The target is a bacterial response regulator with CheY-like receiver, AAA-type ATPase and DNA-binding domains.

Target sequence, which may cover just one domain: MAKRILIIDDDASARRAFQTALRSQGYEILEADNGATGSQMAIEKDVDLVYLDLRMPSIDGVETLRRIRAVKDDLVVYIVTVFQREFFDELVTARGEGLSFELLRKPLASDQLIAITADILSVDNTGDTRWC

Starting minibinder: ESAEEILRRILRVVRSMSEPFDVEPIDLDGDRFFLVSASGPVSKSDMRRLIAIGLFSVWMPDPEDPVRRYFLYLIPEEQ

Computed backbone of the complex, before any changes:
């Protein structure tokens, strides 16, 4: 079955950029435009990878992640952000709460996003096929 | 904790790892970080050890190796 990737971002242009880069690679792309819908989809569906924007209105990326982690400890989640001190302080706090995640620094070129996504979803390595 | 103390903690962990890692300071849009990188695959065990001392696993632009693993630590501002 095709791997399922969930994009959680309130910005339609950002979601389209992921779609455009990844659609030809054979993935099933799911989208949510807010944290409430996105966290519910991550919990209810068999999703292999979540790309989660940090800054969203109402429910931001950290709160969205908190909702996901209340149910799924092992789902692979990448928080997508620019690297500024204010955002890193928030991420440090989230880690202190025990929330697991990795980061993707935006922007990335489409070809690198394709390579990274394939690497993340690869099952073979020297130790473990699951992240965190 | 000073930047020097942070660097010493990172280097102690890196020296104990099975493969070589590079550690260098970097400026990203006016904020300073320690950047830790490897040219090859990073085991889950090594990744967890780096994360445990406060580094974040991150994908960053890299035109030469698009899947190179990077880890970042935000260097505190000085008084």
């Amino acid at each position: 079955m095709a791997k399922r990737i969930l994009i959680i971002d309130d910005d339609a242009s950002a979601r389209r950029a992921f779609q455009t880069a990844l659609r030809s690679q054979g993935y099933e792309i799911l989208e949510a435009d807010n944290g409430a819908t996105g966290s519910q989809m991550a919990i209810e569906k068999d999703v292999d990878l979540v790309y989660l924007d940090l800054r969203m209105p109402s429910i931001d990326g950290v709160e969205t992640l908190r909702r996901i982690r209340a149910v799924k400890d092992d789902l692979v989640v990448y928080i997508v952000t620019v690297f500024q001190r204010e955002f890193f302080d928030e991420l440090v706090t989230a880690r202190g709460e025990g929330l697991s995640f990795e980061l993707l620094r935006k922007p990335l070129a489409s070809d690198q996003l394709i390579a990274i996504t394939a690497d993340i979803l690869s099952v073979d390595n020297t130790g473990d096929t699951r992240w965190c | 904790e000073s930047a020097e103390e942070i660097l010493r903690r990172i280097l102690r962990v890196v020296r104990s790892m099975s493969e070589p890692f590079d550690v260098e300071p970097i400026d990203l849009d006016g904020d300073r970080f320690f950047l830790v990188s490897a040219s090859g695959p990073v085991s889950k065990s090594d990744m967890r050890r780096l994360i445990a001392i406060g580094l974040f696993s991150v994908w960053m632009p890299d035109p030469e190796d698009p899947v190179r693993r990077y880890f970042l630590y935000l260097i505190p501002e000085e008084q």

All structures and binding outcomes described here come from computation, and none has been measured.

## Variant 1: positions 69 and 76

Arg69Lys + Pro76Arg gives a large predicted loss against the starting design, which remains the current lead. On the binder's fourth strand, Arg69 forms a salt bridge with target Glu102, whereas Lys69 sits near the like charge of target Arg130. Arg76, in the following loop, gains a salt bridge to target Asp89, but neighbouring Ile75 loses its backbone hydrogen bond to target Arg85. Either substitution could be responsible.

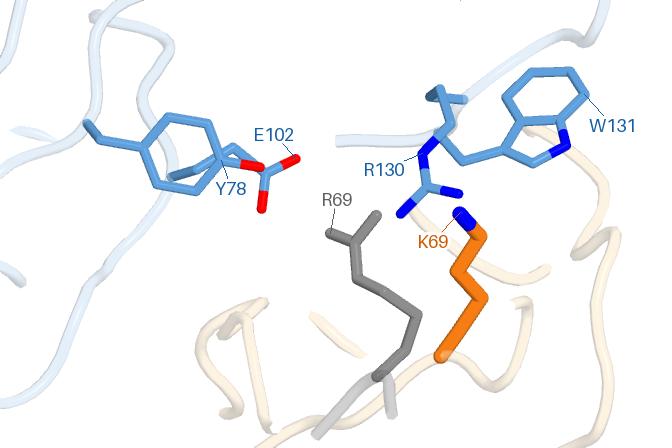
Arg69Lys near target Tyr78, Glu102, Arg130 and Trp131, with the old side chain in gray, the new one in orange and target residues in blue. These views use one predicted model apiece and draw its polar contacts as dashes; the description keeps to bonds found in a majority of the models.

## Variant 2: positions 41 and 74

With Pro41Arg + Leu74Tyr, the modelled interface deteriorates sharply. Loop position 41 makes no consistent target contact with either side chain. On the fourth strand, Tyr74 keeps leucine's packing against target Arg85 and Phe88 and adds a hydrogen bond to Arg85. Elsewhere, binder Lys44 loses its salt bridge to target Asp128, and binder Pro66 and Val67 lose packing against a target helix.

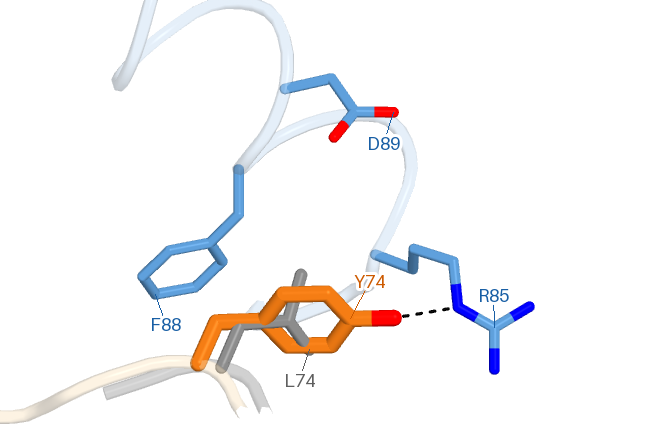
Leu74Tyr beside target Arg85, Phe88 and Asp89.

## Variant 3: positions 56 and 59

Phe56Thr + Trp59Met produces a large predicted loss. Both lie on the binder's third strand, which pairs with the target strand around Leu103. Phe56 nestles among target Phe88, Leu91, Val92, Arg95, Phe101 and Leu103; threonine packs only against Phe88 and Leu103, with a hydrogen bond to Arg95. Met59 preserves the backbone pairing but loses tryptophan's hydrogen bond to target Tyr78 and its contact with Leu104 and Ile120. The smaller side chains probably underfill these hydrophobic sites, though their separate costs are unknown.

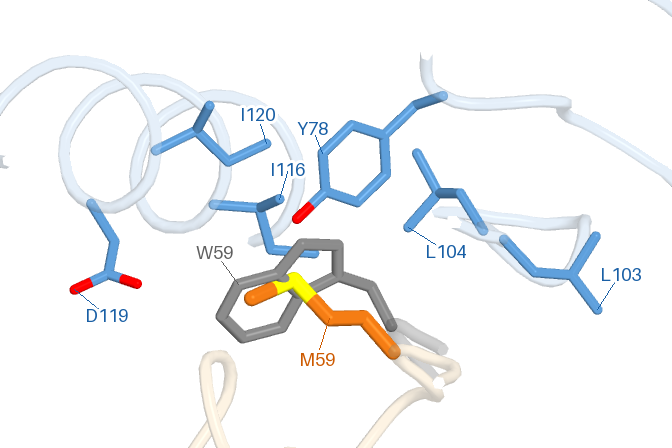
Trp59Met among target Tyr78, Leu103, Leu104, Ile116, Asp119 and Ile120.

## Variant 4: position 33

The modelled interface deteriorates with Phe33Pro. Phe33, on the binder's second strand, rests against target Phe88, while proline makes no lasting contact. Binder Phe56 also loses touch with Phe88. Proline removes both an aromatic ring and a backbone hydrogen-bond donor, so it may disturb the strand as well as the hydrophobic cluster.

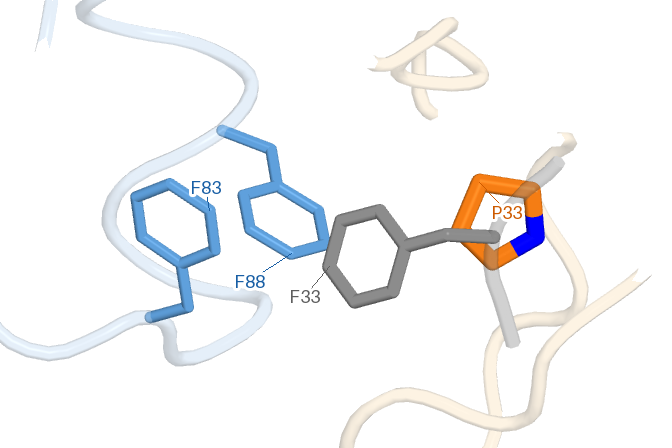
Phe33Pro near target Phe83 and Phe88.

## Variant 5: position 74

Leu74Tyr alone brings a large predicted loss, so it could suffice to explain variant 2. Tyrosine again packs against target Arg85 and Phe88, this time without the hydrogen bond. Binder Asp31 loses its salt bridge to Arg85, and binder Trp59 its backbone pairing with target Arg105. The bulkier ring may unsettle the fit whether or not its hydroxyl finds a partner.

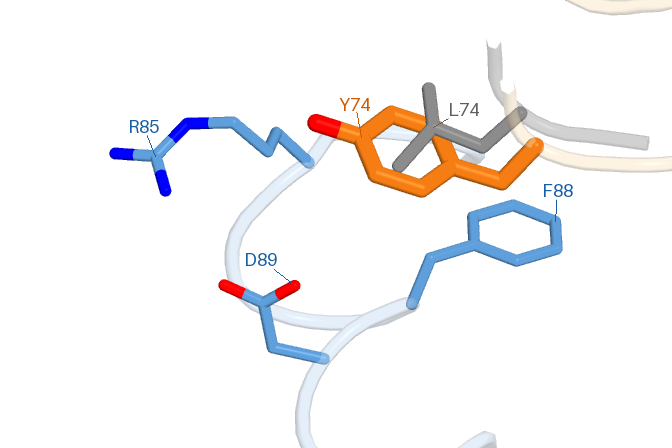
Leu74Tyr with target Arg85, Phe88 and Asp89.

## Variant 6: position 47

Met47Arg results in a predicted loss. From the binder's second helix, methionine only grazes target Glu102 and Trp131; arginine forms a salt bridge with the first and packs against the second. However, binder Ser57 stops packing against Glu102, and the bridge from binder Lys44 to target Asp128 breaks. The added charge seems to rearrange existing contacts at a net cost.

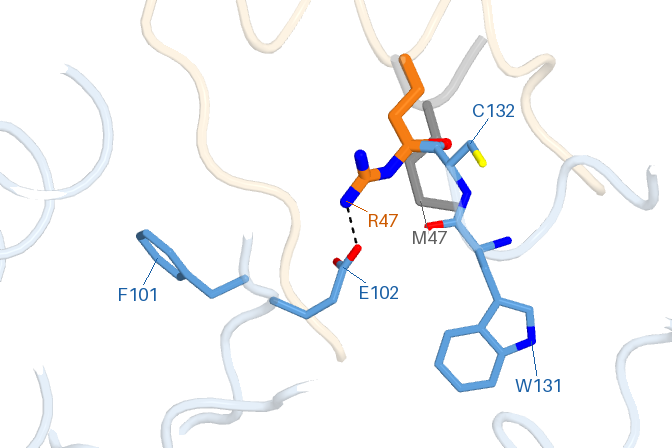
Met47Arg near target Phe101, Glu102, Trp131 and Cys132.

## Variant 7: position 55

Leu55Arg causes a large predicted loss, and no reliable bound arrangement emerges. Leu55 lies in the loop before the binder's third strand, where its backbone hydrogen-bonds to target Arg95. A positive charge beside Arg95 could be unfavourable, or the loop may need leucine to hold its shape. There are no trustworthy new contacts to settle the question.

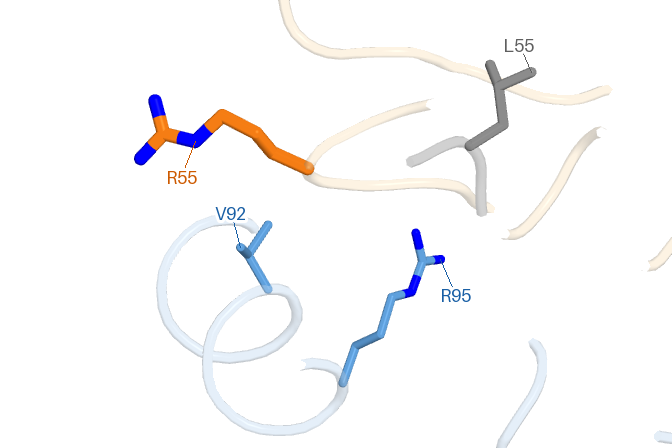
Leu55Arg laid onto the earlier design's pose, near target Val92 and Arg95.

## Variant 8: positions 31 and 41

Asp31Ile + Pro41Arg yields a predicted gain and becomes the current lead. On the binder's second strand, Asp31 makes a salt bridge and a hydrogen bond with target Arg85. Isoleucine trades these for packing against target Phe83 and Gln84, and binder Phe33 now reaches Phe83 too. Arg41 forms a salt bridge with target Asp124, although binder Trp59 loses contact with target Tyr78. Nonpolar cover plausibly suits the Phe83 loop, but neither substitution can be credited alone.

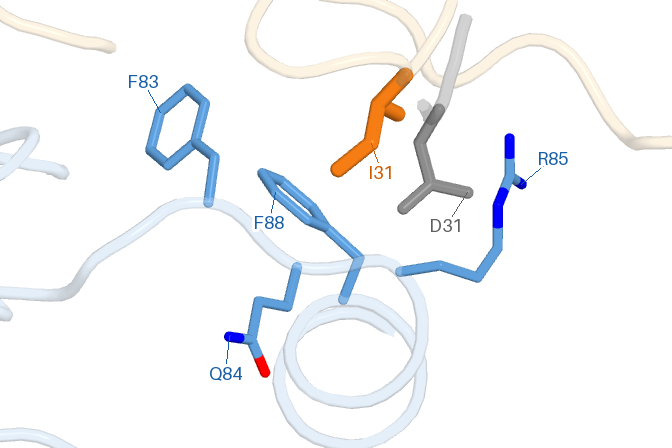
Asp31Ile beside target Phe83, Gln84, Arg85 and Phe88.

## Variant 9: position 51

Ile51Lys is a predicted loss against the new lead. Ile51, on the binder's second helix, packs against target Arg95. Lysine instead forms a salt bridge with target Glu102, which loses its bridge to binder Arg69 and its packing with Ser57. As at position 47, a new positive charge appears to compete for an already engaged carboxylate.

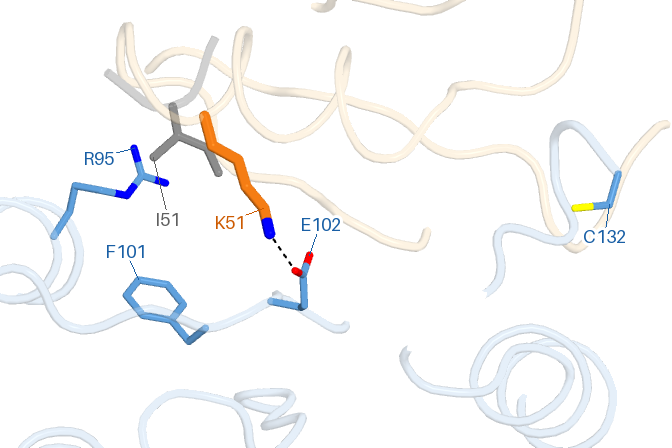
Ile51Lys near target Arg95, Phe101, Glu102 and Cys132.

## Variant 10: positions 54 and 56

The modelled interface deteriorates greatly with Gly54Arg + Phe56Leu, and the binder shifts on the target. Gly54's backbone hydrogen bond to target Arg95 disappears, leaving Arg54 only skimming the surface. Leu56 still touches target Phe88, Phe101 and Leu103, but no longer Leu91, Val92 or Arg95. Incomplete filling of the pocket, loss of glycine's backbone freedom, or both could be to blame.

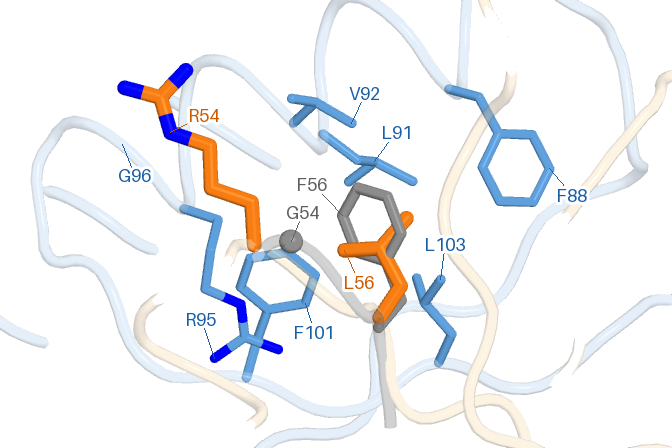
Gly54Arg + Phe56Leu among target Phe88, Leu91, Val92, Arg95, Phe101 and Leu103.

## Variant 11: position 55

Leu55Tyr gives a large predicted loss. In the current lead, Leu55 merely brushes target Arg95, and tyrosine does the same. Yet the binder moves, Gly54 loses its hydrogen bond to Arg95, and Ser57 stops packing against target Glu102. Since tyrosine is uncharged, repulsion cannot be the general explanation at this position; leucine may instead support the binder's own loop.

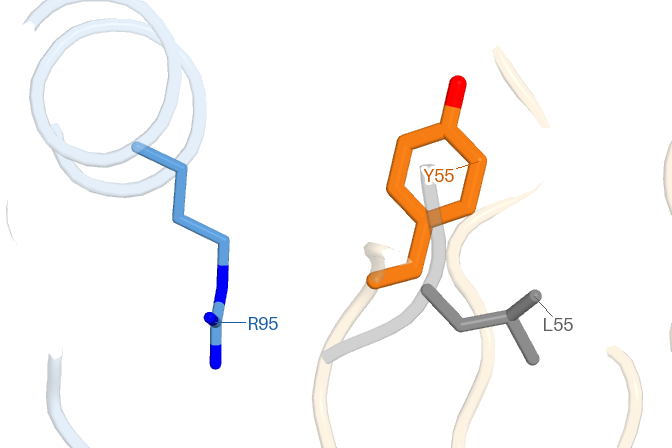
Leu55Tyr beside target Arg95.

## Variant 12: positions 29 and 56

A large predicted loss follows Asp29Gln + Phe56Arg, with no dependable placement of the binder. In the current lead, Asp29 reaches from a binder loop to form a salt bridge with target Arg105, and Phe56 fills the hydrophobic pocket. Glutamine removes the bridge's negative charge, while arginine would put a positive one into that pocket beside target Arg95. Both are plausible liabilities.

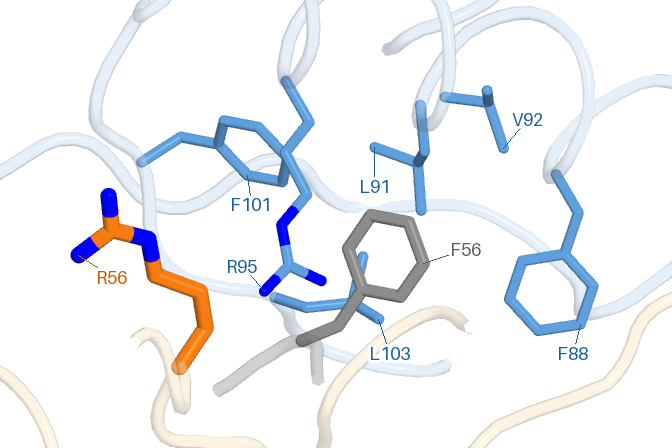
Phe56Arg with target Phe88, Leu91, Val92, Arg95, Phe101 and Leu103.

## Variant 13: position 77

The modelled interface improves with Glu77Pro, which joins Ile31 and Arg41 in the current lead. Near the binder's C-terminus, proline gives up glutamate's salt bridge to target Arg85 but still packs against it. Farther away, binder Trp59 recovers its packing and hydrogen bond with target Tyr78 and its backbone pairing with target Arg105. Proline may stiffen the tail, though the local contacts do not explain these distant changes.

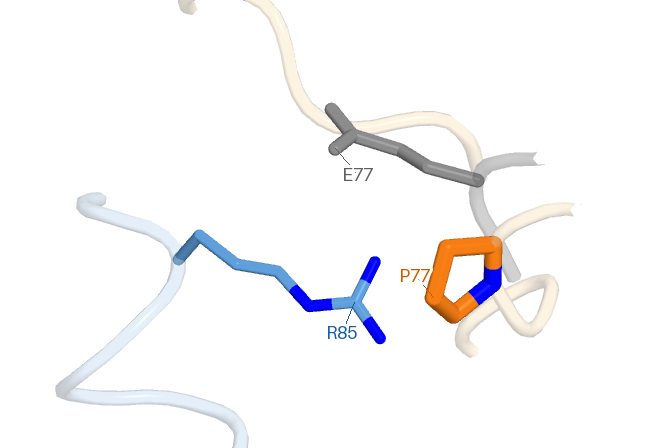
Glu77Pro beside target Arg85.

## Variant 14: position 55

With Leu55His, the predicted loss is large. Histidine, like leucine, has only glancing contact with target Arg95. As with tyrosine, binder Gly54 loses its hydrogen bond to Arg95 and Ser57 its packing against target Glu102. The repetition supports an indirect role for leucine in positioning the entry to the third strand.

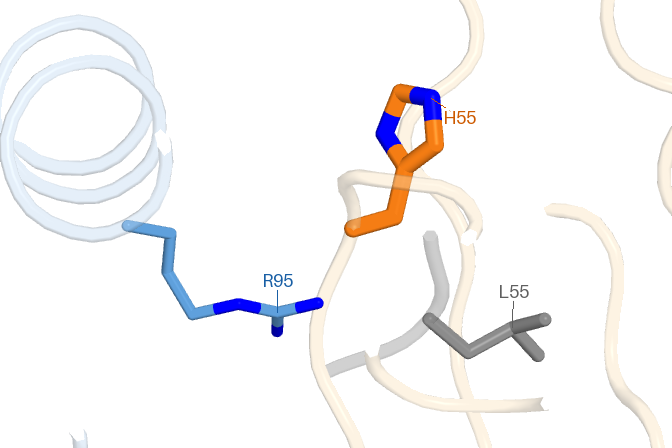
Leu55His beside target Arg95.

## Variant 15: positions 41 and 55

Under Arg41Asn + Leu55Val the modelled interface deteriorates. Arg41 by now only grazes target Asp119, and asparagine makes no consistent contact. Valine, like leucine, scarcely meets target Arg95. Still, the binder shifts, and its Trp59 loses contact with target Tyr78. Even a smaller aliphatic residue may not stand in for Leu55, although the change at position 41 confounds that reading.

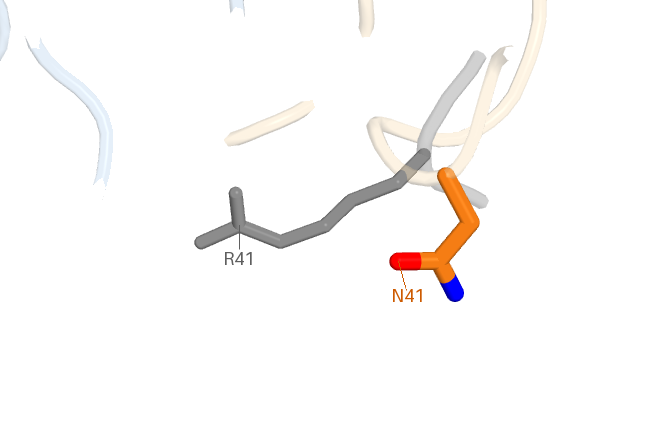
Arg41Asn, with the old binder laid onto the new pose and no target residue close enough to draw.

## Variant 16: position 57

Ser57His leads to a predicted loss. On the binder's third strand, histidine keeps serine's hydrogen bond and packing with target Glu102, along with the backbone pairing to target Leu103. Binder Arg69, however, switches its salt bridge from Glu102 to target Asp119. The larger ring may crowd the space beside Glu102 that serine leaves open.

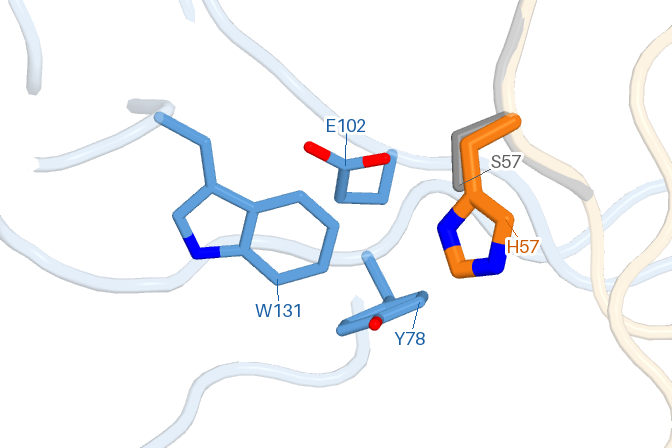
Ser57His near target Tyr78, Glu102 and Trp131.

## Variant 17: positions 41 and 69

Arg41Glu + Arg69Trp incurs a large predicted loss and leaves no credible bound structure. Tryptophan cannot reproduce Arg69's salt bridge to target Glu102, and Glu41 would bring a negative charge toward target Asp119. As in variant 1, losing Arg69 accompanies a steep decline, but a second substitution again clouds the cause.

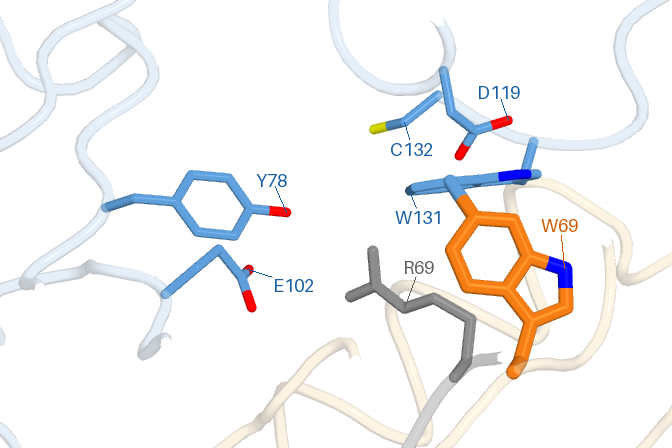
Arg69Trp near target Tyr78, Glu102, Asp119, Trp131 and Cys132.

## Variant 18: position 42

The modelled interface deteriorates with Val42Ser. Val42, in a binder loop, makes only marginal contact with target Cys132, and serine makes no steady contact. Nevertheless the binder shifts, and its Trp59 loses both its contact with target Tyr78 and its pairing with target Arg105. Valine's own contacts do not account for this; it may help hold the binder's fold together.

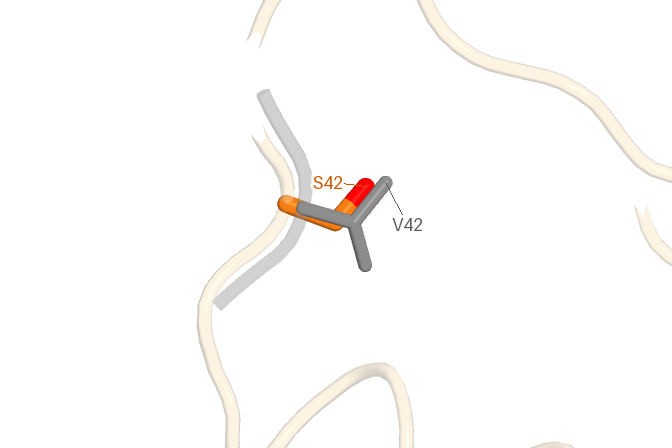
Val42Ser, with the old binder laid onto the new pose and no target residue near enough to show.

## What the predictions favour

The best design is variant 13, carrying Asp31Ile + Pro41Arg + Glu77Pro. It is a predicted gain over the start, and its interface is modelled with confidence.

Final sequence: ESAEEILRRILRVVRSMSEPFDVEPIDLDGIRFFLVSASGRVSKSDMRRLIAIGLFSVWMPDPEDPVRRYFLYLIPPEQ

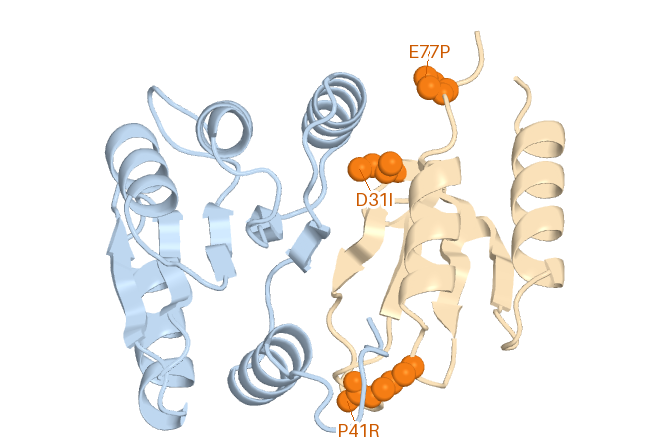
The whole final complex, with the target in pale blue, the binder in pale orange and side chains that differ from the start as orange spheres.

The predictions favour a binder strand that pairs with target Leu103 and Arg105 and carries large aromatic side chains. Binder Phe56 fills the pocket around target Phe88, Leu91, Val92 and Phe101, while Trp59 covers target Tyr78, Leu104, Ile116 and Ile120. Every replacement of either fares much worse, though always alongside another substitution. The loop that follows adds backbone hydrogen bonds to target Gln112.

Around target Phe83, Arg85 and Phe88, nonpolar packing from binder Ile31, Phe33, Leu74 and Pro77 is favoured, and salt bridges to Arg85 appear dispensable. At target Glu102, the preferred arrangement is a small hydrogen-bonding residue at binder position 57 with arginine at 69. Binder Asp29 complements target Arg105, whereas Arg41 has no firm contact in the final model.

The models argue against extra positive charges at binder positions 47 and 51, bulkier rings at 57 and 74, and proline at 33. They also favour keeping binder Gly54, whose backbone bonds to target Arg95, together with Leu55 and Val42, which hardly touch the target but seem to support the residues that do.